The binder lies against a largely helical face of its target, where a greasy strip is edged by charged and polar side chains. Oily residues suit the strip, and its borders offer partners for hydrogen bonds and salt bridges. The target is a Peptidase M41-like protein from Actinomycetes, and the sequence shown may be only one domain of it. The binder is a minibinder of 78 residues. Structures and binding effects alike are computed here, not measured.

Target sequence: MNERHLAAWHEAGHAVAVVMRGQSTLVSVALGDRHGEGLTRHRGKPGDEPFIAYAGPWAEARYRWGDRGLEDEDEDEDEDGLTFEDHVHGALLAQPDDAAIVRRAGAEVRASGLPPELVRQLDRQTEVVWQMELQRVWAAIAAVSGALLEGRCVSHEAVEALVDDCRQQLE

Starting binder sequence: MNEEQLRAIAALIIRNLAAGLSKELARKIFEVLRENYNDPEKIKDVLLEEYDEFEKVAKKAGEEKKAEEVRKVLEEIL

In the starting model, the binder's I9, L12, L25, I29 and V32 cover the target's V109, L114, L118, L122 and neighboring residues. Its A19 and L21 reach V129. At the borders, binder Q5 meets E108, A111 and S112, binder R15 lies between R21 and E133, and binder A61 touches R167. Each variant below is compared with the incumbent, the best design so far, and replaces it only if predicted to be better.

## Variant 1: R15Y and E53D

This variant paired R15Y in helix 1 with E53D in helix 3, and it is predicted to be far worse for binding. In the incumbent, R15 formed a salt bridge with the target's E133, although the like-charged R21 was also close. E53 only grazed Q23. The variant gave no reliable pose, so its new contacts are unknown. Tyrosine cannot replace arginine's positive charge beside E133, which may have contributed. The incumbent stayed.

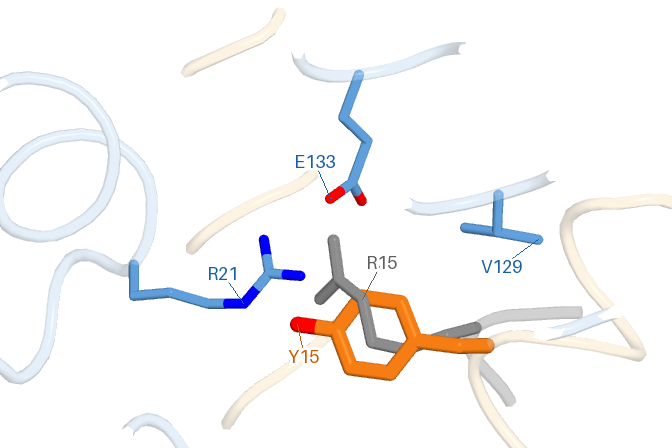
Binder swap R15Y near target residues R21, V129 and E133, with the old side chain in gray, the new one in orange and the target in blue. Here and below, any dashes link polar atoms that lie close in one sampled model; the text counts only contacts that most of the models share.

## Variant 2: Q5H and L25A

Q5H in helix 1 and L25A in helix 2 came out far behind in the prediction. Q5 had touched the target's E108, A111 and S112, and its side chain had hydrogen-bonded to the backbone of A111. L25 had covered Q121, L122 and Q125. No dependable pose shows what replaced these contacts. Alanine's smaller side chain probably covers less of the surface around L122, but the two swaps were not separated. The incumbent was kept.

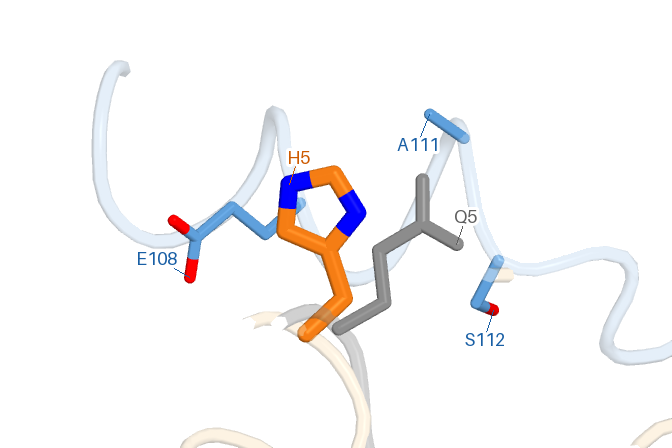
Binder swap Q5H, laid onto the earlier design's pose, near target residues E108, A111 and S112.

## Variant 3: Q5I and I9F

Here Q5I was joined by I9F, one helical turn further along, and the pair is predicted to impair binding severely. The incumbent's Q5 contacted E108, A111 and S112 and bonded to A111's backbone, while I9 sat against V109 and L114. The variant's pose was too uncertain to compare. Isoleucine's side chain cannot form the hydrogen bond that glutamine made, a likely cost, though I9F may have mattered too. The incumbent remained.

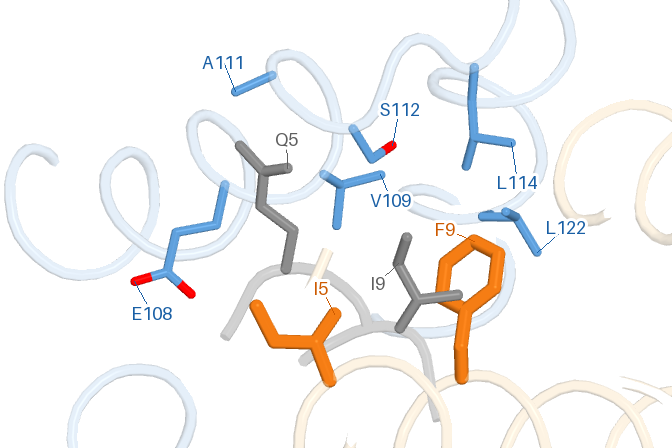
Binder swaps Q5I and I9F near target residues E108, V109, A111, S112, L114 and L122.

## Variant 4: E4Q and K28I

With E4Q in helix 1 and K28I in helix 2, affinity is expected to be reduced. E4 had been near the target's E108, a pairing of like charges, and K28 had rested on L118. Removing E4's charge and placing an oily side chain near L118 might both have seemed favorable. With no trustworthy pose for the variant, the contacts do not explain the loss. The incumbent was unchanged.

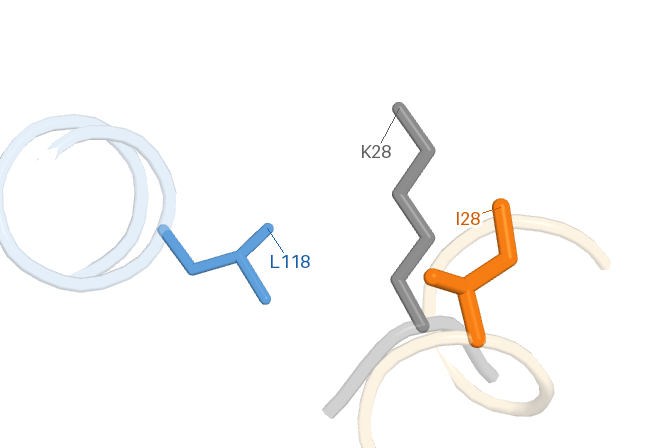
Binder swap K28I, laid onto the earlier design's pose, near target residue L118.

## Variant 5: K28I and A61Y

K28I appeared again, this time with A61Y in helix 3, and the combination is predicted to be very harmful. K28 had lain on the target's L118 and the small A61 on R167. The new contacts could not be modelled with confidence. Tyrosine is much bulkier than alanine and may have been hard to fit beside R167, but the result cannot be assigned to either swap. The incumbent held its place.

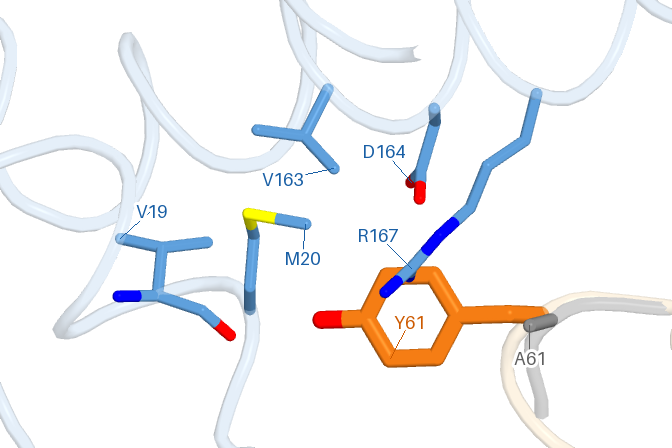
Binder swap A61Y, laid onto the earlier design's pose, near target residues V19, M20, V163, D164 and R167.

## Variant 6: N16E and L21G

N16E in helix 1 and L21G in the following loop fell far behind in the prediction. N16 had only brushed L122, Q125, T126 and V129, whereas L21 had lain against V128, V129 and M132. The variant's own contacts remain unresolved. Glycine has no side chain with which to cover those oily target residues, so L21G plausibly contributed. The incumbent was not replaced.

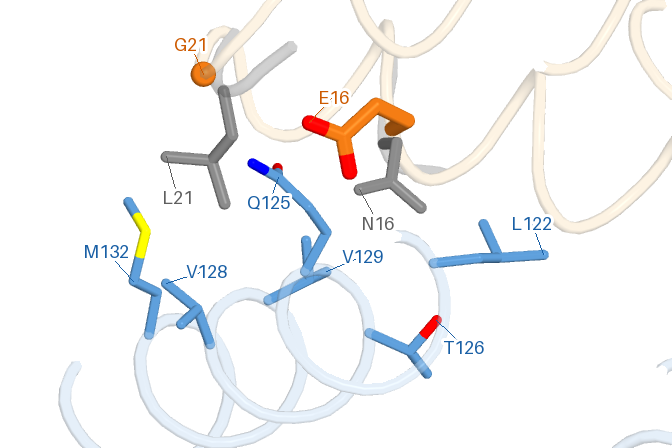
Binder swaps N16E and L21G, laid onto the earlier design's pose, near target residues L122, Q125, T126, V128, V129 and M132.

## Variant 7: I9R, N16Y, S22E and A61Y

Four swaps were made together, I9R, N16Y, S22E and A61Y, and binding is predicted to be much poorer. In the incumbent, I9 met V109 and L114, N16 grazed the region from L122 to V129, S22 touched Q125, and A61 touched R167. No firm pose emerged. Arginine's charge is poorly matched to the oily V109 and L114, one possible reason among four changes. The incumbent carried on.

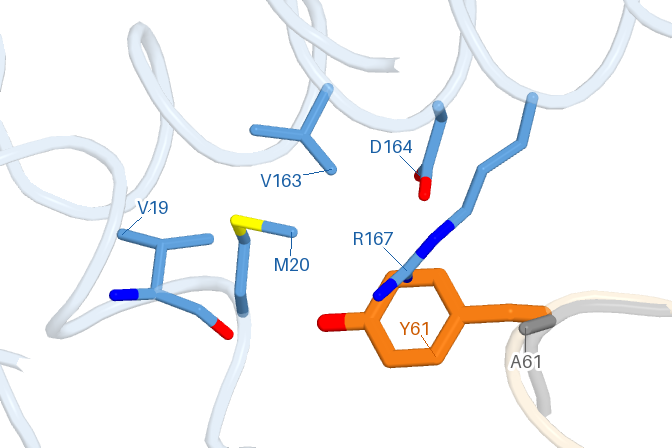
Binder swap A61Y, laid onto the earlier design's pose, near target residues V19, M20, V163, D164 and R167.

## Variant 8: R15M and I29M

R15M in helix 1 and I29M in helix 2 are together expected to reduce affinity sharply. R15 had its salt bridge with the target's E133, and I29 covered L114 and L122. The replacement contacts could not be placed reliably. Methionine is uncharged and cannot keep the salt bridge, which may account for part of the loss; the effect of I29M is not isolated. The incumbent stood.

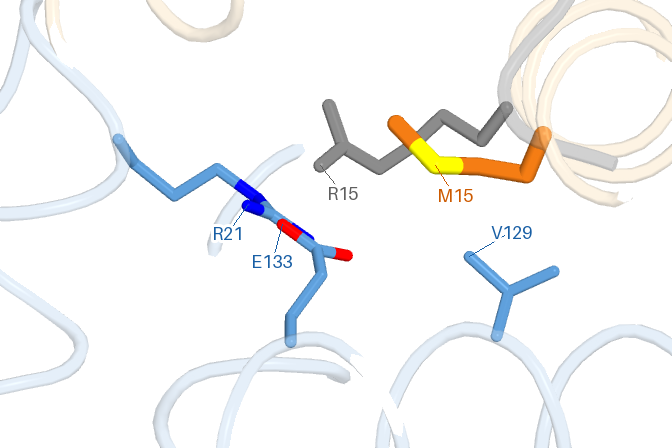
Binder swap R15M near target residues R21, V129 and E133.

## Variant 9: N36V and A61Q

This variant combined N36V in helix 2 with A61Q in helix 3, and it is predicted to be far better. N36 had no steady target contact, while V36 rested on G113. A61 had only touched R167; Q61 kept that contact, hydrogen-bonded to R167 and used its side chain to bond to M20's backbone. Elsewhere, binder M1 reached L114, V32 reached L118 and V57 reached Q23. Glutamine's polar side chain probably helped by supplying bonds that alanine's could not, though N36V shares the credit. Both swaps were carried forward in a new incumbent.

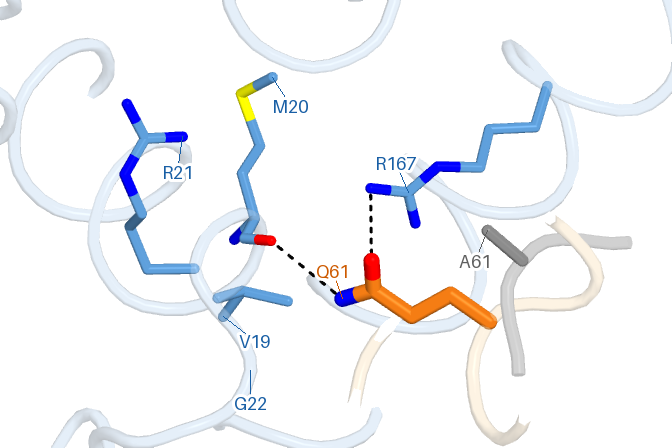
Binder swap A61Q near target residues V19, M20, R21, G22 and R167.

## Variant 10: I29V and L33Q

I29V and L33Q, both in helix 2, are predicted to be nearly neutral. I29 had touched L118 and L122, while V29 kept only L118. Residue 33 grazed L114 before and after. Binder L25 gained L122 and E53 gained a salt bridge with K45, but V36 lost G113. These mixed gains and losses are consistent with little net change. The incumbent was retained.

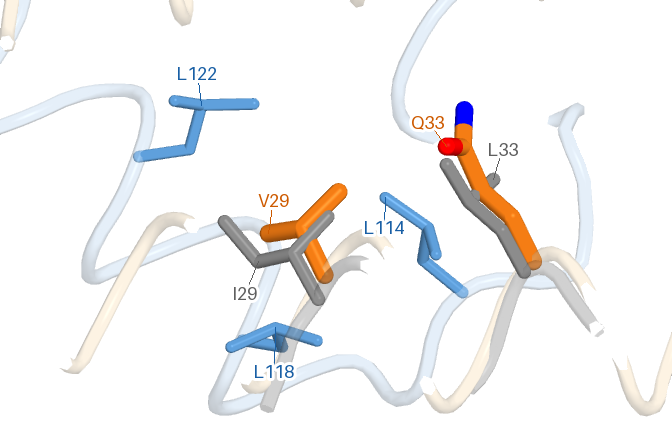
Binder swaps I29V and L33Q near target residues L114, L118 and L122.

## Variant 11: I14V, A19W, I43V and Y51W

I14V and A19W in helix 1, with I43V and Y51W in helix 3, came out ahead in the prediction. A19 had touched only V129; W19 covered V129, M132, E133 and R136. The other three positions had no steady target contact before or after. Binder L12 lost T126, and E50 lost a salt bridge with K45. Tryptophan's large aromatic surface is the likeliest source of the gain, but the other swaps could have acted indirectly. All four entered the new incumbent.

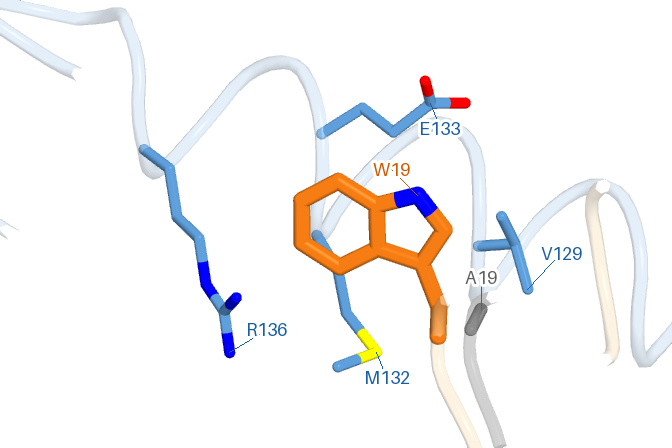
Binder swap A19W near target residues V129, M132, E133 and R136.

## Variant 12: L12I, W19Y, L21F and E63I

L12I, W19Y, L21F and E63I, the last in helix 4, were tried together and are predicted to impair binding. I12 kept L12's contact with L122. Y19 held V129 and E133 but lost M132 and R136. F21 kept Q125 and gained L122, but left V128 and V129. E63 had packed against R167 and formed a salt bridge with it; I63 merely grazed it. Q61 gained a bond to V19's backbone, while N16 lost Q125. Isoleucine has no charge to pair with R167, a plausible part of the cost. The incumbent stayed in place.

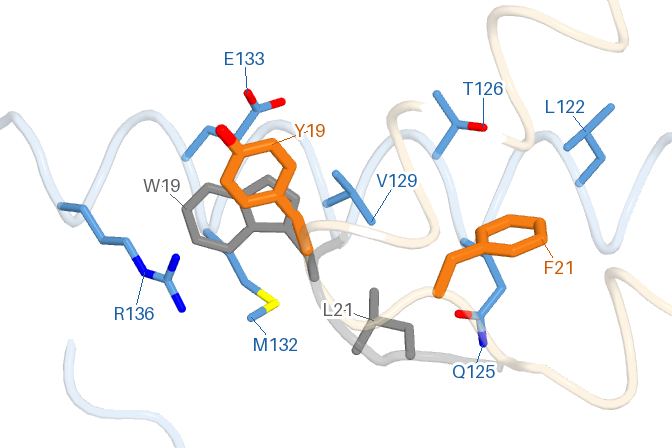
Binder swaps W19Y and L21F near target residues L122, Q125, T126, V129, M132, E133 and R136.

## Variant 13: L12H and L25Y

L12H and L25Y are together predicted to be strongly harmful. H12 gave up L122 for contact and a hydrogen bond with T126. Y25 kept Q121 but lost Q125. Q5 and Q61 gained bonds to the backbones of E108 and V19, respectively, yet N16 lost its bond to T126, K28 lost L118 and V32 lost L114. Polar histidine is probably a poor substitute for leucine beside L122. Neither swap was adopted.

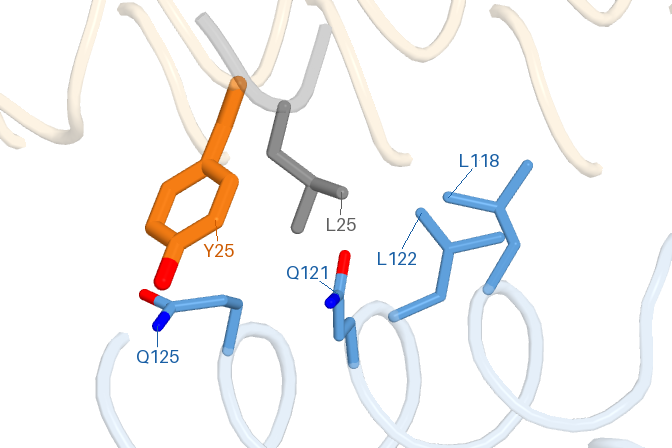
Binder swap L25Y near target residues L118, Q121, L122 and Q125.

## Variant 14: N16M and K28E

For N16M and K28E, the prediction shows essentially no change. N16 had touched Q125 and V129 and bonded to T126; M16 instead covered L122 and Q125. E28 stayed on L118 as K28 had. Q5 gained bonds to E108, including its backbone, and S22 gained one to Q125, while L21 lost Q125. Methionine's oily contact with L122 may have offset the lost polar bond. The incumbent was not changed.

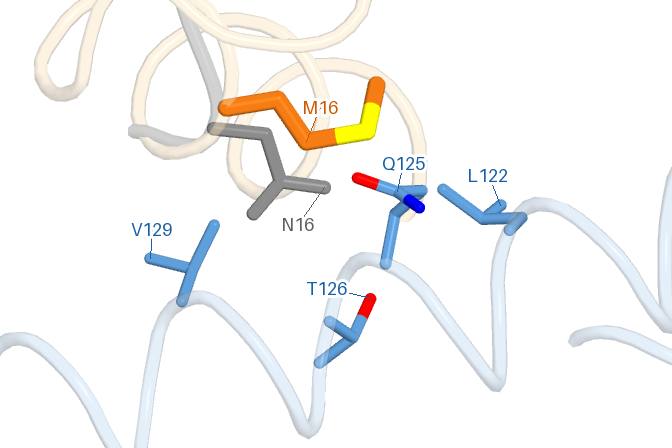
Binder swap N16M near target residues L122, Q125, T126 and V129.

## Variant 15: Q5E and N16E

Q5E and N16E, both in helix 1, are expected to reduce affinity greatly. Q5 had rested on S112, but E5 only skimmed A111 and S112. E16 kept the bond to T126 and contact with V129, while losing Q125. Binder M1 also lost L114, and L12 lost L122. A new negative charge at position 5, near the target's E108, may have been unfavorable. The incumbent continued.

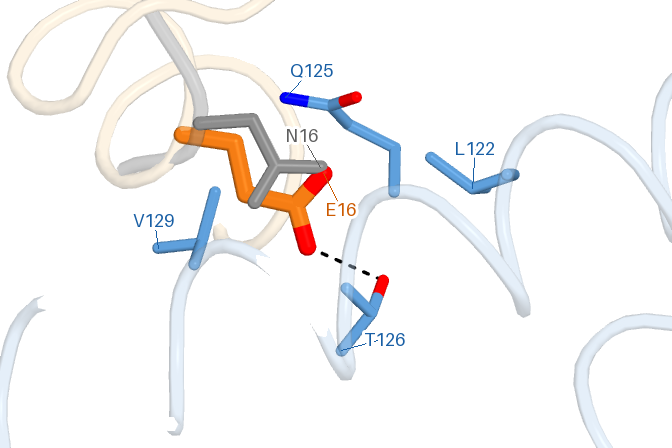
Binder swap N16E near target residues L122, Q125, T126 and V129.

## Variant 16: L21M and E50I

L21M in the loop and E50I in helix 3 are predicted to be helpful together. M21 kept Q125 but lost V128 and V129, and position 50 had no steady target contact either way. Binder I9 gained V109, while E53 lost a hydrogen bond to Q23. These contacts do not clearly explain the improvement, nor do they show which swap mattered. Both were carried into the new incumbent.

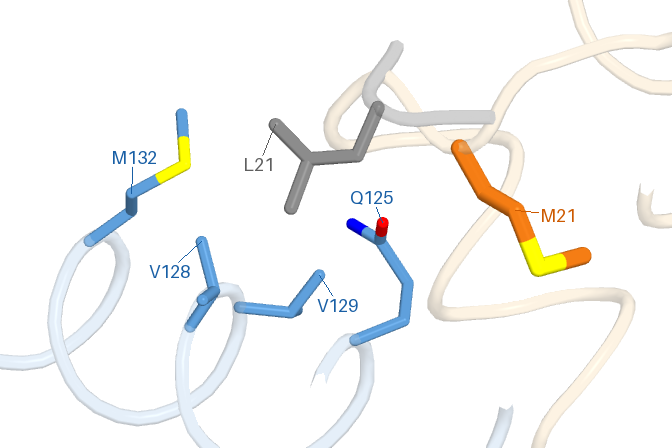
Binder swap L21M near target residues Q125, V128, V129 and M132.

## Variant 17: M1V, W19H, V57Y and E63D

M1V, W19H, V57Y and E63D were combined, and the variant came out far behind in the prediction. V1 kept S112 but lost L114. H19 kept V129 and E133 but lost M132 and R136. Y57 gained M20 and R21 and bonded to M20's backbone and R167, though it left Q23. D63 kept its salt bridge with R136 but lost R167. Elsewhere, V36 lost G113 and Q61 lost its bond to M20's backbone. Histidine's smaller ring probably covers less than tryptophan's, but four swaps are entangled here. The incumbent survived.

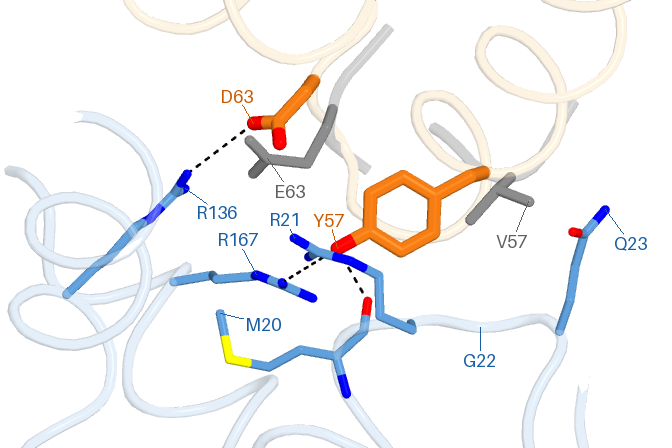
Binder swaps V57Y and E63D near target residues M20, R21, G22, Q23, R136 and R167.

## Variant 18: L25M and K28E

L25M and K28E, both in helix 2, are predicted to be harmless, leaving binding about level. L25 had touched Q121; M25 also reached L122 and Q125. E28 remained on L118. Against these gains, binder I9 lost V109 and I29 lost L122, so the contacts roughly balance. The swaps were not carried forward.

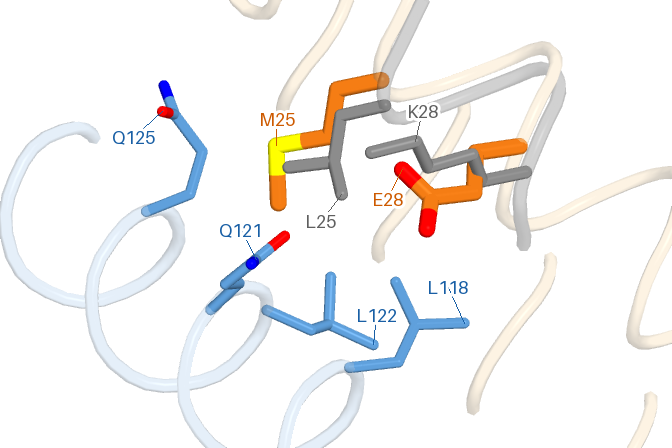
Binder swaps L25M and K28E near target residues L118, Q121, L122 and Q125.

## The best design and what the target wants

The best design overall was the incumbent set by variant 16. It carries I14V, A19W, L21M, N36V, I43V, E50I, Y51W and A61Q, and is predicted to bind far better than the starting design.

Final binder sequence: MNEEQLRAIAALIVRNLAWGMSKELARKIFEVLREVYNDPEKVKDVLLEIWDEFEKVAKKQGEEKKAEEVRKVLEEIL

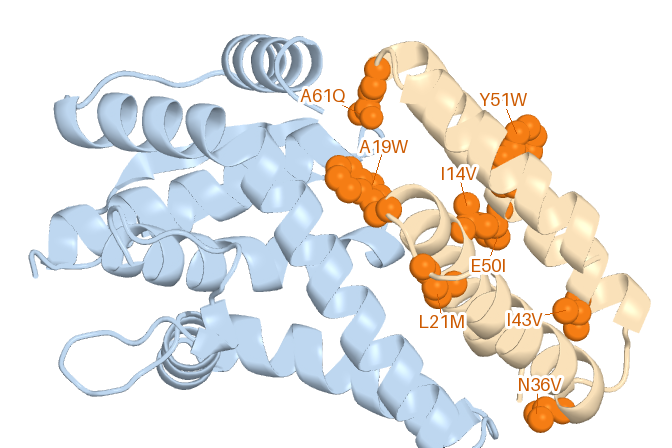
The whole final complex, with the target in pale blue, the binder in pale orange and side chains that differ from the start shown as orange spheres.

The predictions favor a binder that keeps the target's oily strip covered. Binder positions 9, 12, 25, 29 and 32 carry much of this contact with V109, L114, L118 and L122. Oily side chains of suitable size look best: at position 25, methionine was tolerated, while variants with alanine or tyrosine lost badly. Arginine at 9 and histidine at 12 also appeared in losing variants, though never alone.

Position 19 favors a large aromatic side chain over V129, M132, E133 and R136. Tryptophan arrived with a gain, and variants replacing it with tyrosine or histidine fell behind. Position 21 seems to favor a flexible oily side chain such as methionine, with glycine and phenylalanine best avoided, although its partner swaps blur the lesson.

At the borders, the predictions favor keeping glutamine at 5, arginine at 15 to pair with E133, glutamine at 61 to bond with M20's backbone and R167, and glutamate at 63 to engage R136 and R167. Every variant that altered 5, 15 or 63 lost ground, as did both with tyrosine at 61. Position 16 accepted methionine, but not glutamate or tyrosine in the combinations tried. Position 28 tolerated glutamate, while both variants with isoleucine there lost. Because every variant combined swaps, these preferences are best treated as guides for testing changes singly.